Sequence edits in a nanobody designed against a gliding motility-associated protein

The target was a gliding motility-associated C-terminal domain-containing protein from unclassified Flavobacteriales.

Target sequence: MKINGETGVFVPNAFTPDGDNLNEFFAPQGFGVSPEGYAFLIFDRWGEVIFESYSPFDGWNGTYKGKVVQNGTYIWKLNYKDTNGKKFQNIGKVNIIK

Starting nanobody, numbered sequentially: EVQLVESGGGLVQPGGSLRLSCAASGVTFDFVVMGWFRQAPGKGREFVATHLTNRKTDRTNYADSVKGRFTISRDNAGNSVYLQMNSLRAEDTAVYYCLFMNMDIFSTSDDFDYWGQGTQVTVSS

This is the structural model for those sequences.
């Protein structure tokens, strides 16, 4: 068996949205991610979904309903597959620091 | 056992309409995404439309390329999802796959996505 297509996915634990022009994006980083069946969601502390993406090429600019979110801790959920079709489900936290 | 069965594909002229259906069985989840991905020849599967549901929220999301032309909906019982495709274009030609994704935070990592076998949509004059 050959080991090929290893994935190295990392989700940062802090994000500083650029409030002036919103050029920075928060997203899972790394390699070996299949776009098939991809989902990346961000939740506020009340469990409301404030961002959703179904493509690994998208990212969150730190806004919800047109406004930069408040500083604090948010939860993310990531579903993805590596290039061999192996499935991963991860959750974590991100600190928003303006 | 989760099973998904798509129907409604076919051949249609540009500007025409089709309605895809996906019947789900064997599922009950509190926090789910149901939706559609498509695969054109020689390409990978890409996001088309999703319907996200939890106890507080129903939300739809669309790929930019289909926004305003496609509408996703779900029946009252939550067992079927539909994709109304209007103003079809040649670039919409693809196999359309129904997706069911468990977004429950406490799920295991091995059982989050379920797919149908696909239904062919061909837009051609």
């Amino acid at each position: 068996m050959k080991i090929n297509g290893e994935t190295g996915v990392f989700v940062p634990n802090a994000f500083t949205p650029d409030g002036d022009n919103l050029n920075e994006f928060f997203a899972p980083q790394g390699f070996g991610v299949s776009p098939e069946g991809y989902a990346f969601l961000i939740f506020d502390r009340w469990g409301e979904v404030i961002f959703e993406s179904y493509s690994p090429f998208d990212g969150w600019n730190g806004t919800y309903k047109g406004k930069v979110v408040q500083n604090g801790t948010y939860i993310w959920k990531l579903n993805y597959k590596d290039t061999n079709g192996k499935k991963f489900q991860n959750i974590g936290k991100v600190n928003i620091i303006k | 056992e989760v099973q998904l069965v798509e129907s409604g594909g076919g051949l249609v002229q540009p500007g025409g309409s089709l309605r895809l259906s996906c019947a789900a069985s064997g599922v009950t989840f509190d926090f789910v995404v149901m939706g559609w991905f498509r695969q054109a020849p020689g390409k990978g599967r890409e996001f088309v439309a999703t319907h996200l549901t939890n106890r507080k929220t129903d939300r739809t999301n669309y790929a930019d390329s289909v926004k305003g032309r496609f509408t996703i909906s779900r029946d009252n019982a939550g067992n079927s999802v539909y994709l109304q495709m209007n103003s079809l274009r040649a670039e919409d030609t693809a196999v359309y796959y129904c997706l069911f994704m468990n977004m429950d935070i406490f799920s295991t990592s091995d059982d989050f996505d379920y797919w149908g076998q696909g239904t062919q949509v061909t837009v051609s004059s």

All structures and effects on binding were computational predictions, not measurements.

Mutant 1. I105L/F112H/D113G was a far poorer predicted binder than the starting design, which remained the reference. No reliable complex was modelled. In the reference, CDR3 residue I105 lay against target I91, F112 rested on target N79, Y80, K87 and Q89, and D113 formed salt bridges with target K81 and K87. Glycine cannot pair with these lysines and histidine is more polar than phenylalanine, so either edit may have contributed.

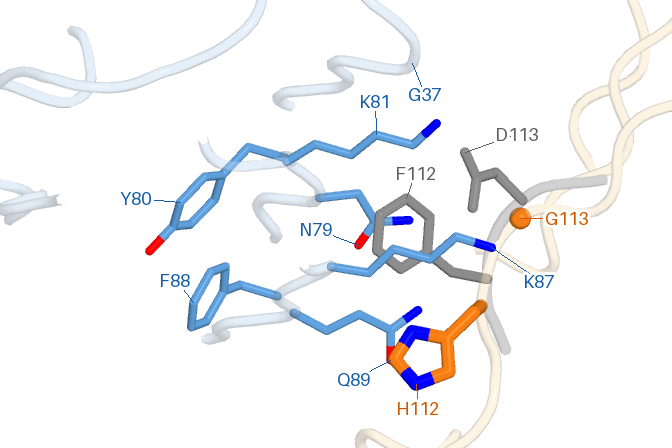
F112H/D113G near target N79, Y80, K81, K87 and Q89, with old side chains gray, new ones orange and target residues blue. The close-ups each come from a single predicted structure, whose polar contacts are dashed; the text counts only contacts that most of the models share.

Mutant 2. V32Y/I105L gave a better predicted binder and became the reference. CDR1 position 32 had no persistent target contact with either side chain. Whereas I105 had reached only target I91, L105 also met F43 and K77. The differently branched leucine may fit this largely nonpolar patch better, although an indirect effect of V32Y could not be excluded.

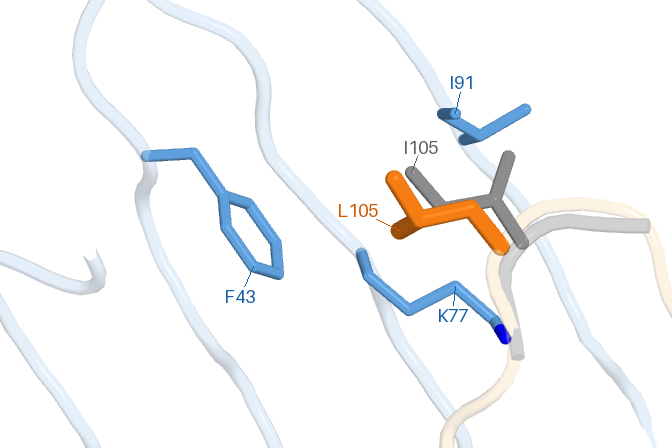
I105L with target F43, K77 and I91.

Mutant 3. M101L/D110N left predicted binding essentially unchanged and was not kept. In CDR3, M101 had contacted target G37, A39 and N79, while L101 kept G37 and reached target Y54, perhaps an even exchange between similar hydrophobic residues. Position 110 only grazed target K87 and Q89, with or without its charge.

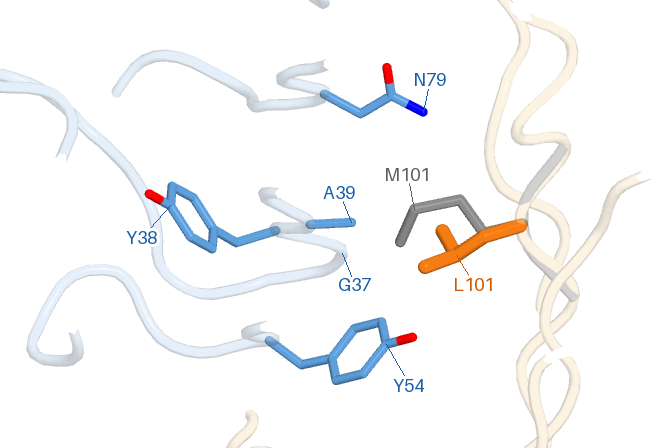
M101L with target G37, A39, Y54 and N79.

Mutant 4. M103Y/L105K was a much poorer predicted binder and was discarded. Y103 retained the methionine's contacts with target A39, L41 and N79, adding K77 and a hydrogen bond to the A39 backbone. K105, however, no longer engaged target F43, K77 or I91. Binder N102 and D104 lost their backbone hydrogen bonds, and D111 its salt bridge to target K87. A positive charge near target K77, or extra bulk at 103, may have unsettled CDR3.

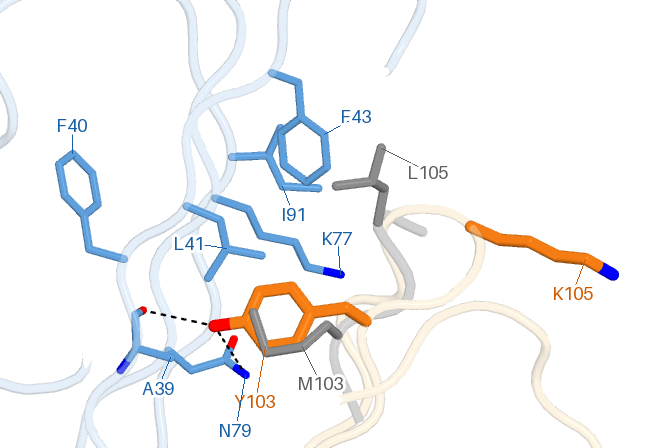
M103Y/L105K with target A39, L41, F43, K77, N79 and I91.

Mutant 5. With R59G/N102Y/S109N, the nanobody became a far poorer predicted binder, and the reference stood. R59 in CDR2 had hydrogen-bonded to the target V49 backbone and paired with target E52, which glycine merely brushed. In CDR3, the backbone hydrogen bonds from position 102 to target N79 and from 109 to target Q89 gave way to marginal contact. Binder F31, L105 and D111 also lost contacts, suggesting a general loosening.

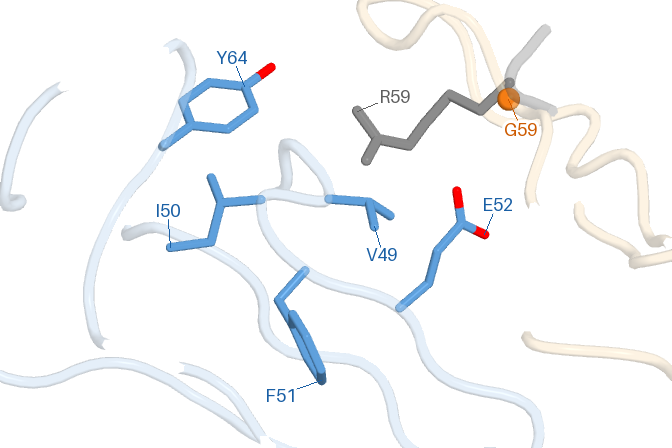
R59G with target V49, I50 and E52.

Mutant 6. L52D/D110A also made a far poorer predicted binder and was dropped. The complex could not be modelled reliably. L52 in CDR2 had lain against target L41 and V49, whereas D110 was peripheral. Placing a carboxylate against these hydrophobic residues, near the acidic target E52, was the likelier cause.

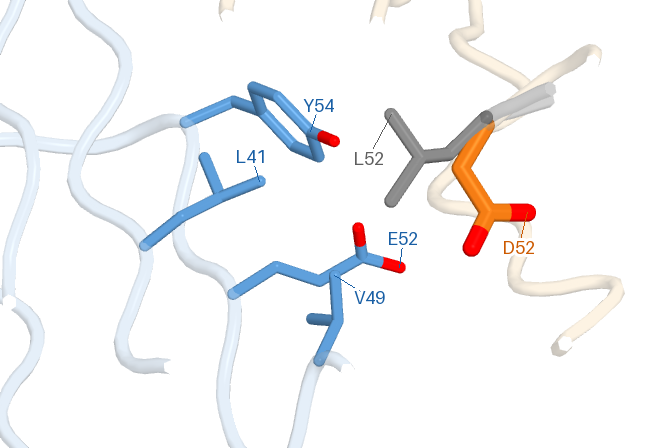
L52D with target L41, V49, E52 and Y54.

Mutant 7. D104G/D113Y was rejected as a much poorer predicted binder. G104 preserved the hydrogen bond to target K77, which uses the binder's backbone. Y113 still lay against target K81 and K87 but could not form the aspartate's salt bridges. Binder L105 also lost target K77, and F112 lost target Y80. Charge pairing may matter more than bulk at 113, though glycine could also have loosened the loop.

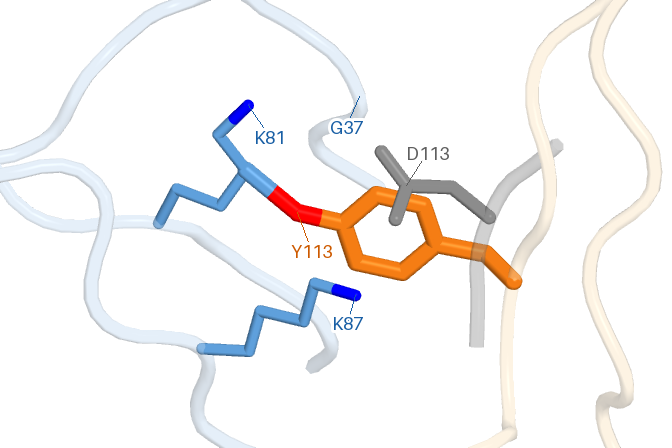
D113Y with target G37, K81 and K87.

Mutant 8. F31L/N54Y/D110N was a better predicted binder and replaced the reference. In CDR1, F31 had touched target L41, F43 and V49, of which L31 kept only F43. In CDR2, N54 had made no lasting contact, but the new tyrosine lay against target F43 and V49. N110 remained peripheral, while binder L52 lost target L41 and F112 lost target Q89. Bringing position 54 into the interface may have outweighed these losses, but no edit was tested alone.

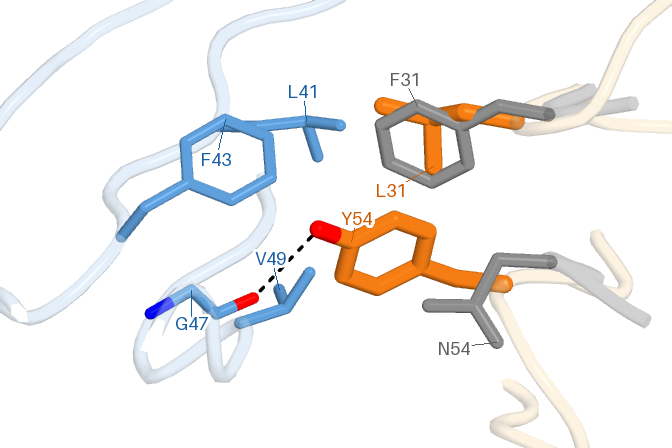
F31L/N54Y with target L41, F43, G47 and V49.

Mutant 9. V33M/M103Q/F112Y proved a far poorer predicted binder and was not retained. It yielded no dependable pose. In the reference, V33 in CDR1 met target Y54, M103 covered target A39, L41 and N79, and F112 met target N79, Y80 and K87. Each edit added bulk or polarity at an existing contact, and any of them could have disturbed the fit.

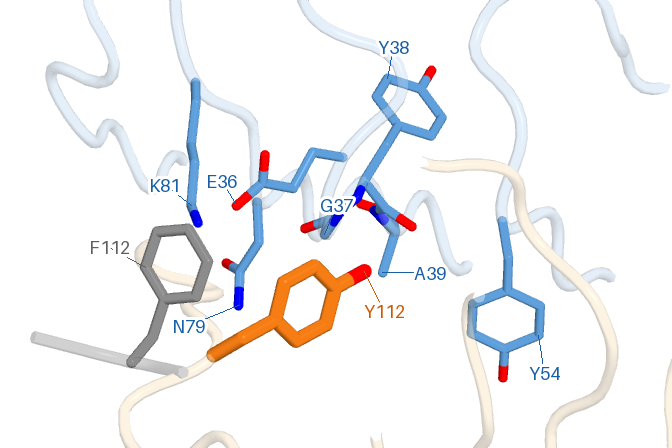
F112Y laid onto the reference pose, with target G37, A39, N79 and K81.

Mutant 10. L52E/S107L/D113N was a far poorer predicted binder, leaving the reference in place. Its position on the target was uncertain. Glutamate replaced the leucine beside target V49, and asparagine removed the charge that had paired with target K81 and K87. Both seemed likelier causes than the edit to S107, a CDR3 residue that had only skimmed target Q89.

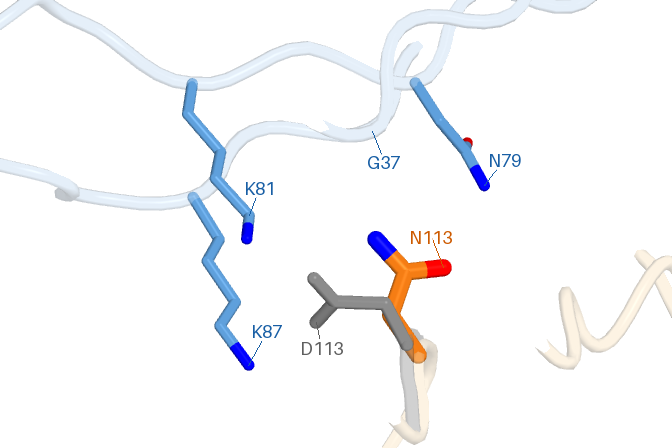
D113N laid onto the reference pose, with target N79, K81 and K87.

Mutant 11. R59M/D104Y produced a much poorer predicted binder and was set aside. No trustworthy complex emerged. Methionine could reproduce neither the arginine's hydrogen bond to target V49 nor its salt bridge to target E52. Tyrosine might also have distorted CDR3 where the backbone of residue 104 bonded to target K77.

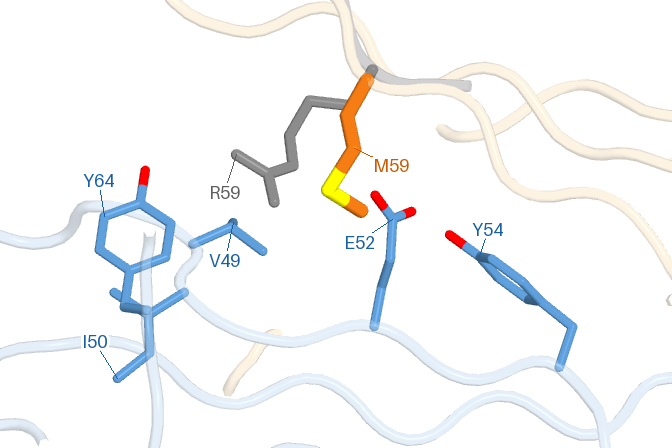
R59M laid onto the reference pose, with target V49, I50 and E52.

Mutant 12. L52K/D104P/D113E was a far poorer predicted binder and was discarded. Its pose was unresolved. Lysine brought a charge to the hydrophobic contact with target V49, and proline constrained the backbone that had bonded to target K77. Glutamate preserved the charge facing target K81 and K87 but extended its reach. These effects could not be separated.

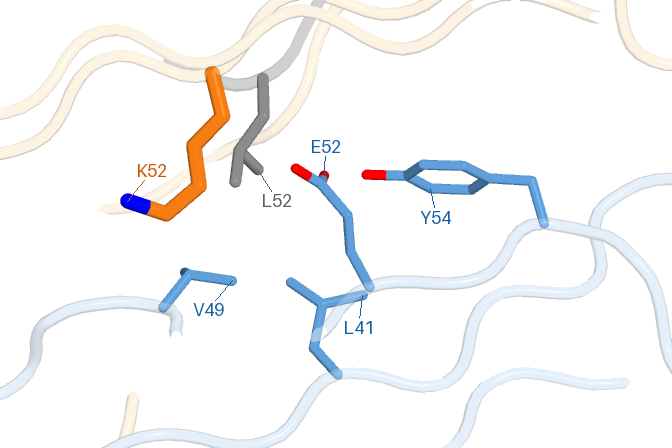
L52K with target L41, V49, E52 and Y54.

Mutant 13. For L52M/L105D, the result was a much poorer predicted binder, and neither edit was kept. The nanobody could not be placed reliably. M52 was a conservative replacement beside target V49, whereas D105 put a short, charged side chain where leucine had met target F43, K77 and I91. Together with mutant 4, this suggested that position 105 needs a hydrophobic residue.

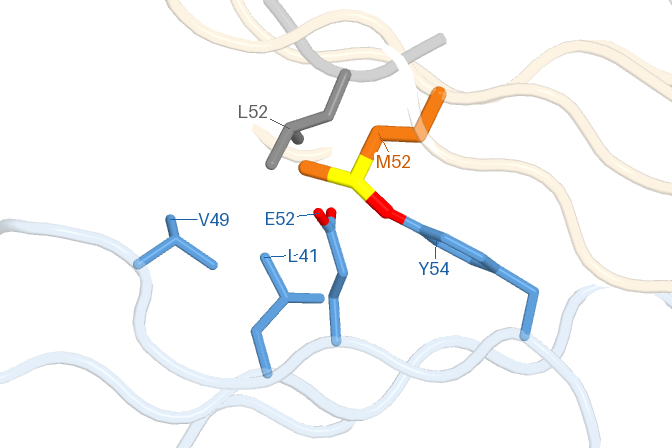
L52M with target L41, V49, E52 and Y54.

Mutant 14. L52N/D104E/D113E was a poorer predicted binder, so the reference was retained. N52 exchanged the contact with target V49 for a hydrogen bond to target E52. E104 kept the backbone bond to target K77. E113 still paired with target K81 and bonded to N79, but lost K87. Binder L31 also left target F43, and L105 left target K77. The new polar contacts apparently did not compensate for these losses.

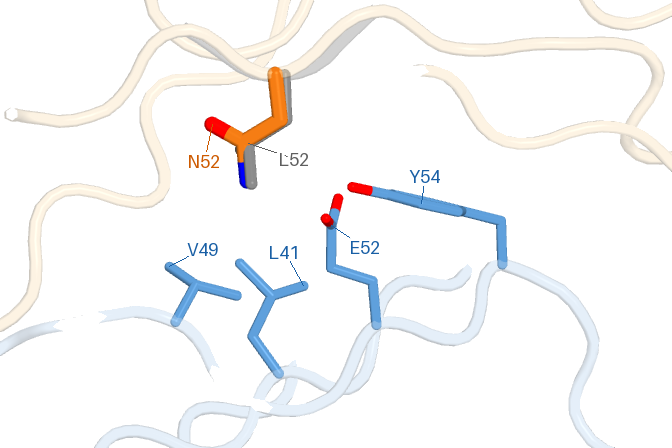
L52N with target L41, V49, E52 and Y54.

Mutant 15. Y54Q/F112L was a comparable predicted binder and was not adopted. Binder Q54 gave up target F43 but kept V49 and hydrogen-bonded to the target G47 and V49 backbones. L112 touched target Q89 instead of N79, Y80 and K87. Binder R59 switched its salt bridge from target E52 to E48, and D111 lost its bridge to target K87. Neither aromatic ring appeared indispensable.

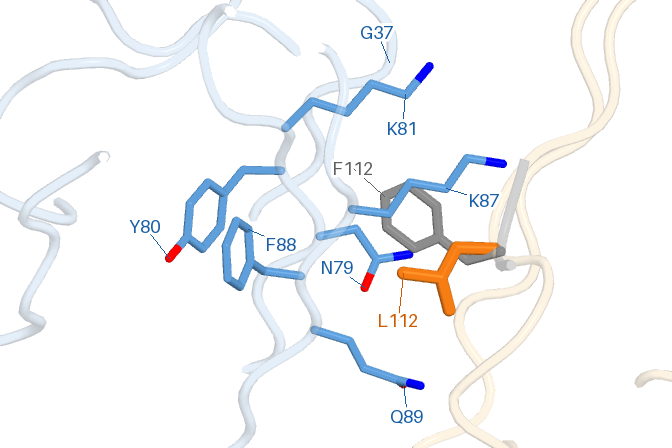
F112L with target N79, Y80, K81, K87 and Q89.

Mutant 16. Y54L/R59K/L105W made no appreciable difference to predicted binding, and the reference was kept. Binder L54 left target F43 and only brushed G47 and V49. K59 stayed against target V49 and E52 without the arginine's hydrogen bond or salt bridge. W105 retained target F43 and I91 and reached I75 in place of K77. The larger hydrophobic side chain may have offset the CDR2 losses.

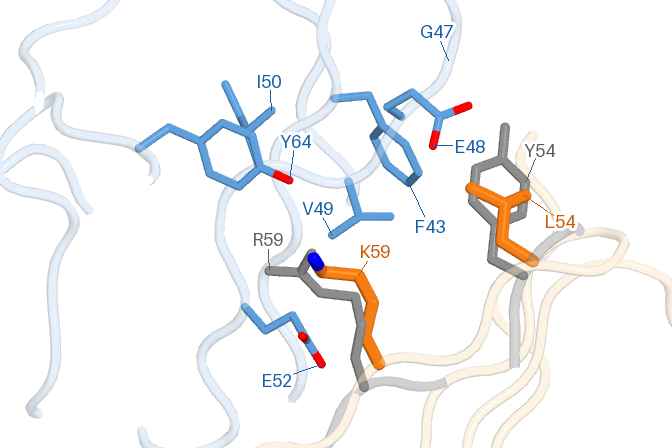
Y54L/R59K with target F43, G47, V49 and E52.

The best design was mutant 8, carrying F31L/V32Y/N54Y/I105L/D110N. It was a far better predicted binder than the starting nanobody, with a moderately confident modelled interface.

Final sequence: EVQLVESGGGLVQPGGSLRLSCAASGVTFDLYVMGWFRQAPGKGREFVATHLTYRKTDRTNYADSVKGRFTISRDNAGNSVYLQMNSLRAEDTAVYYCLFMNMDLFSTSNDFDYWGQGTQVTVSS

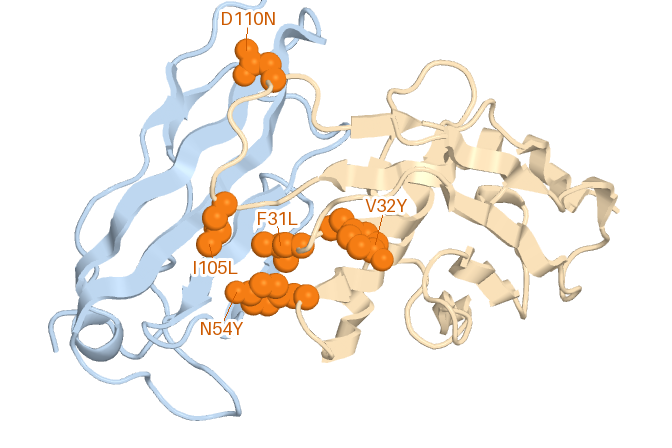
The final complex, with the target pale blue, the binder pale orange and side chains that differ from the start as orange spheres.

Because edits were always combined, preferences at single positions remained inferences. The predictions favored hydrophobic binder residues along the target's strands: leucine or tryptophan at 105 against F43 and I91, methionine at 103 over A39 and L41, and leucine at 52 beside V49. Binder position 54 accommodated tyrosine, glutamine or leucine, and 112 phenylalanine or leucine. Binder V33, F47 and T50 gathered around target Y54, while framework F37, R45 and W115 met the target's E36–G37 loop, although of these only V33 was varied.

Among polar contacts, the predictions favored aspartate at binder 113 facing target K81 and K87, a basic residue at 59 near target E52, and an intact CDR3 backbone bonding to target K77, N79 and Q89. They disfavored charges at binder 52 or 105, and every mutant that replaced D113, D104, M103 or L52 was a poorer predicted binder.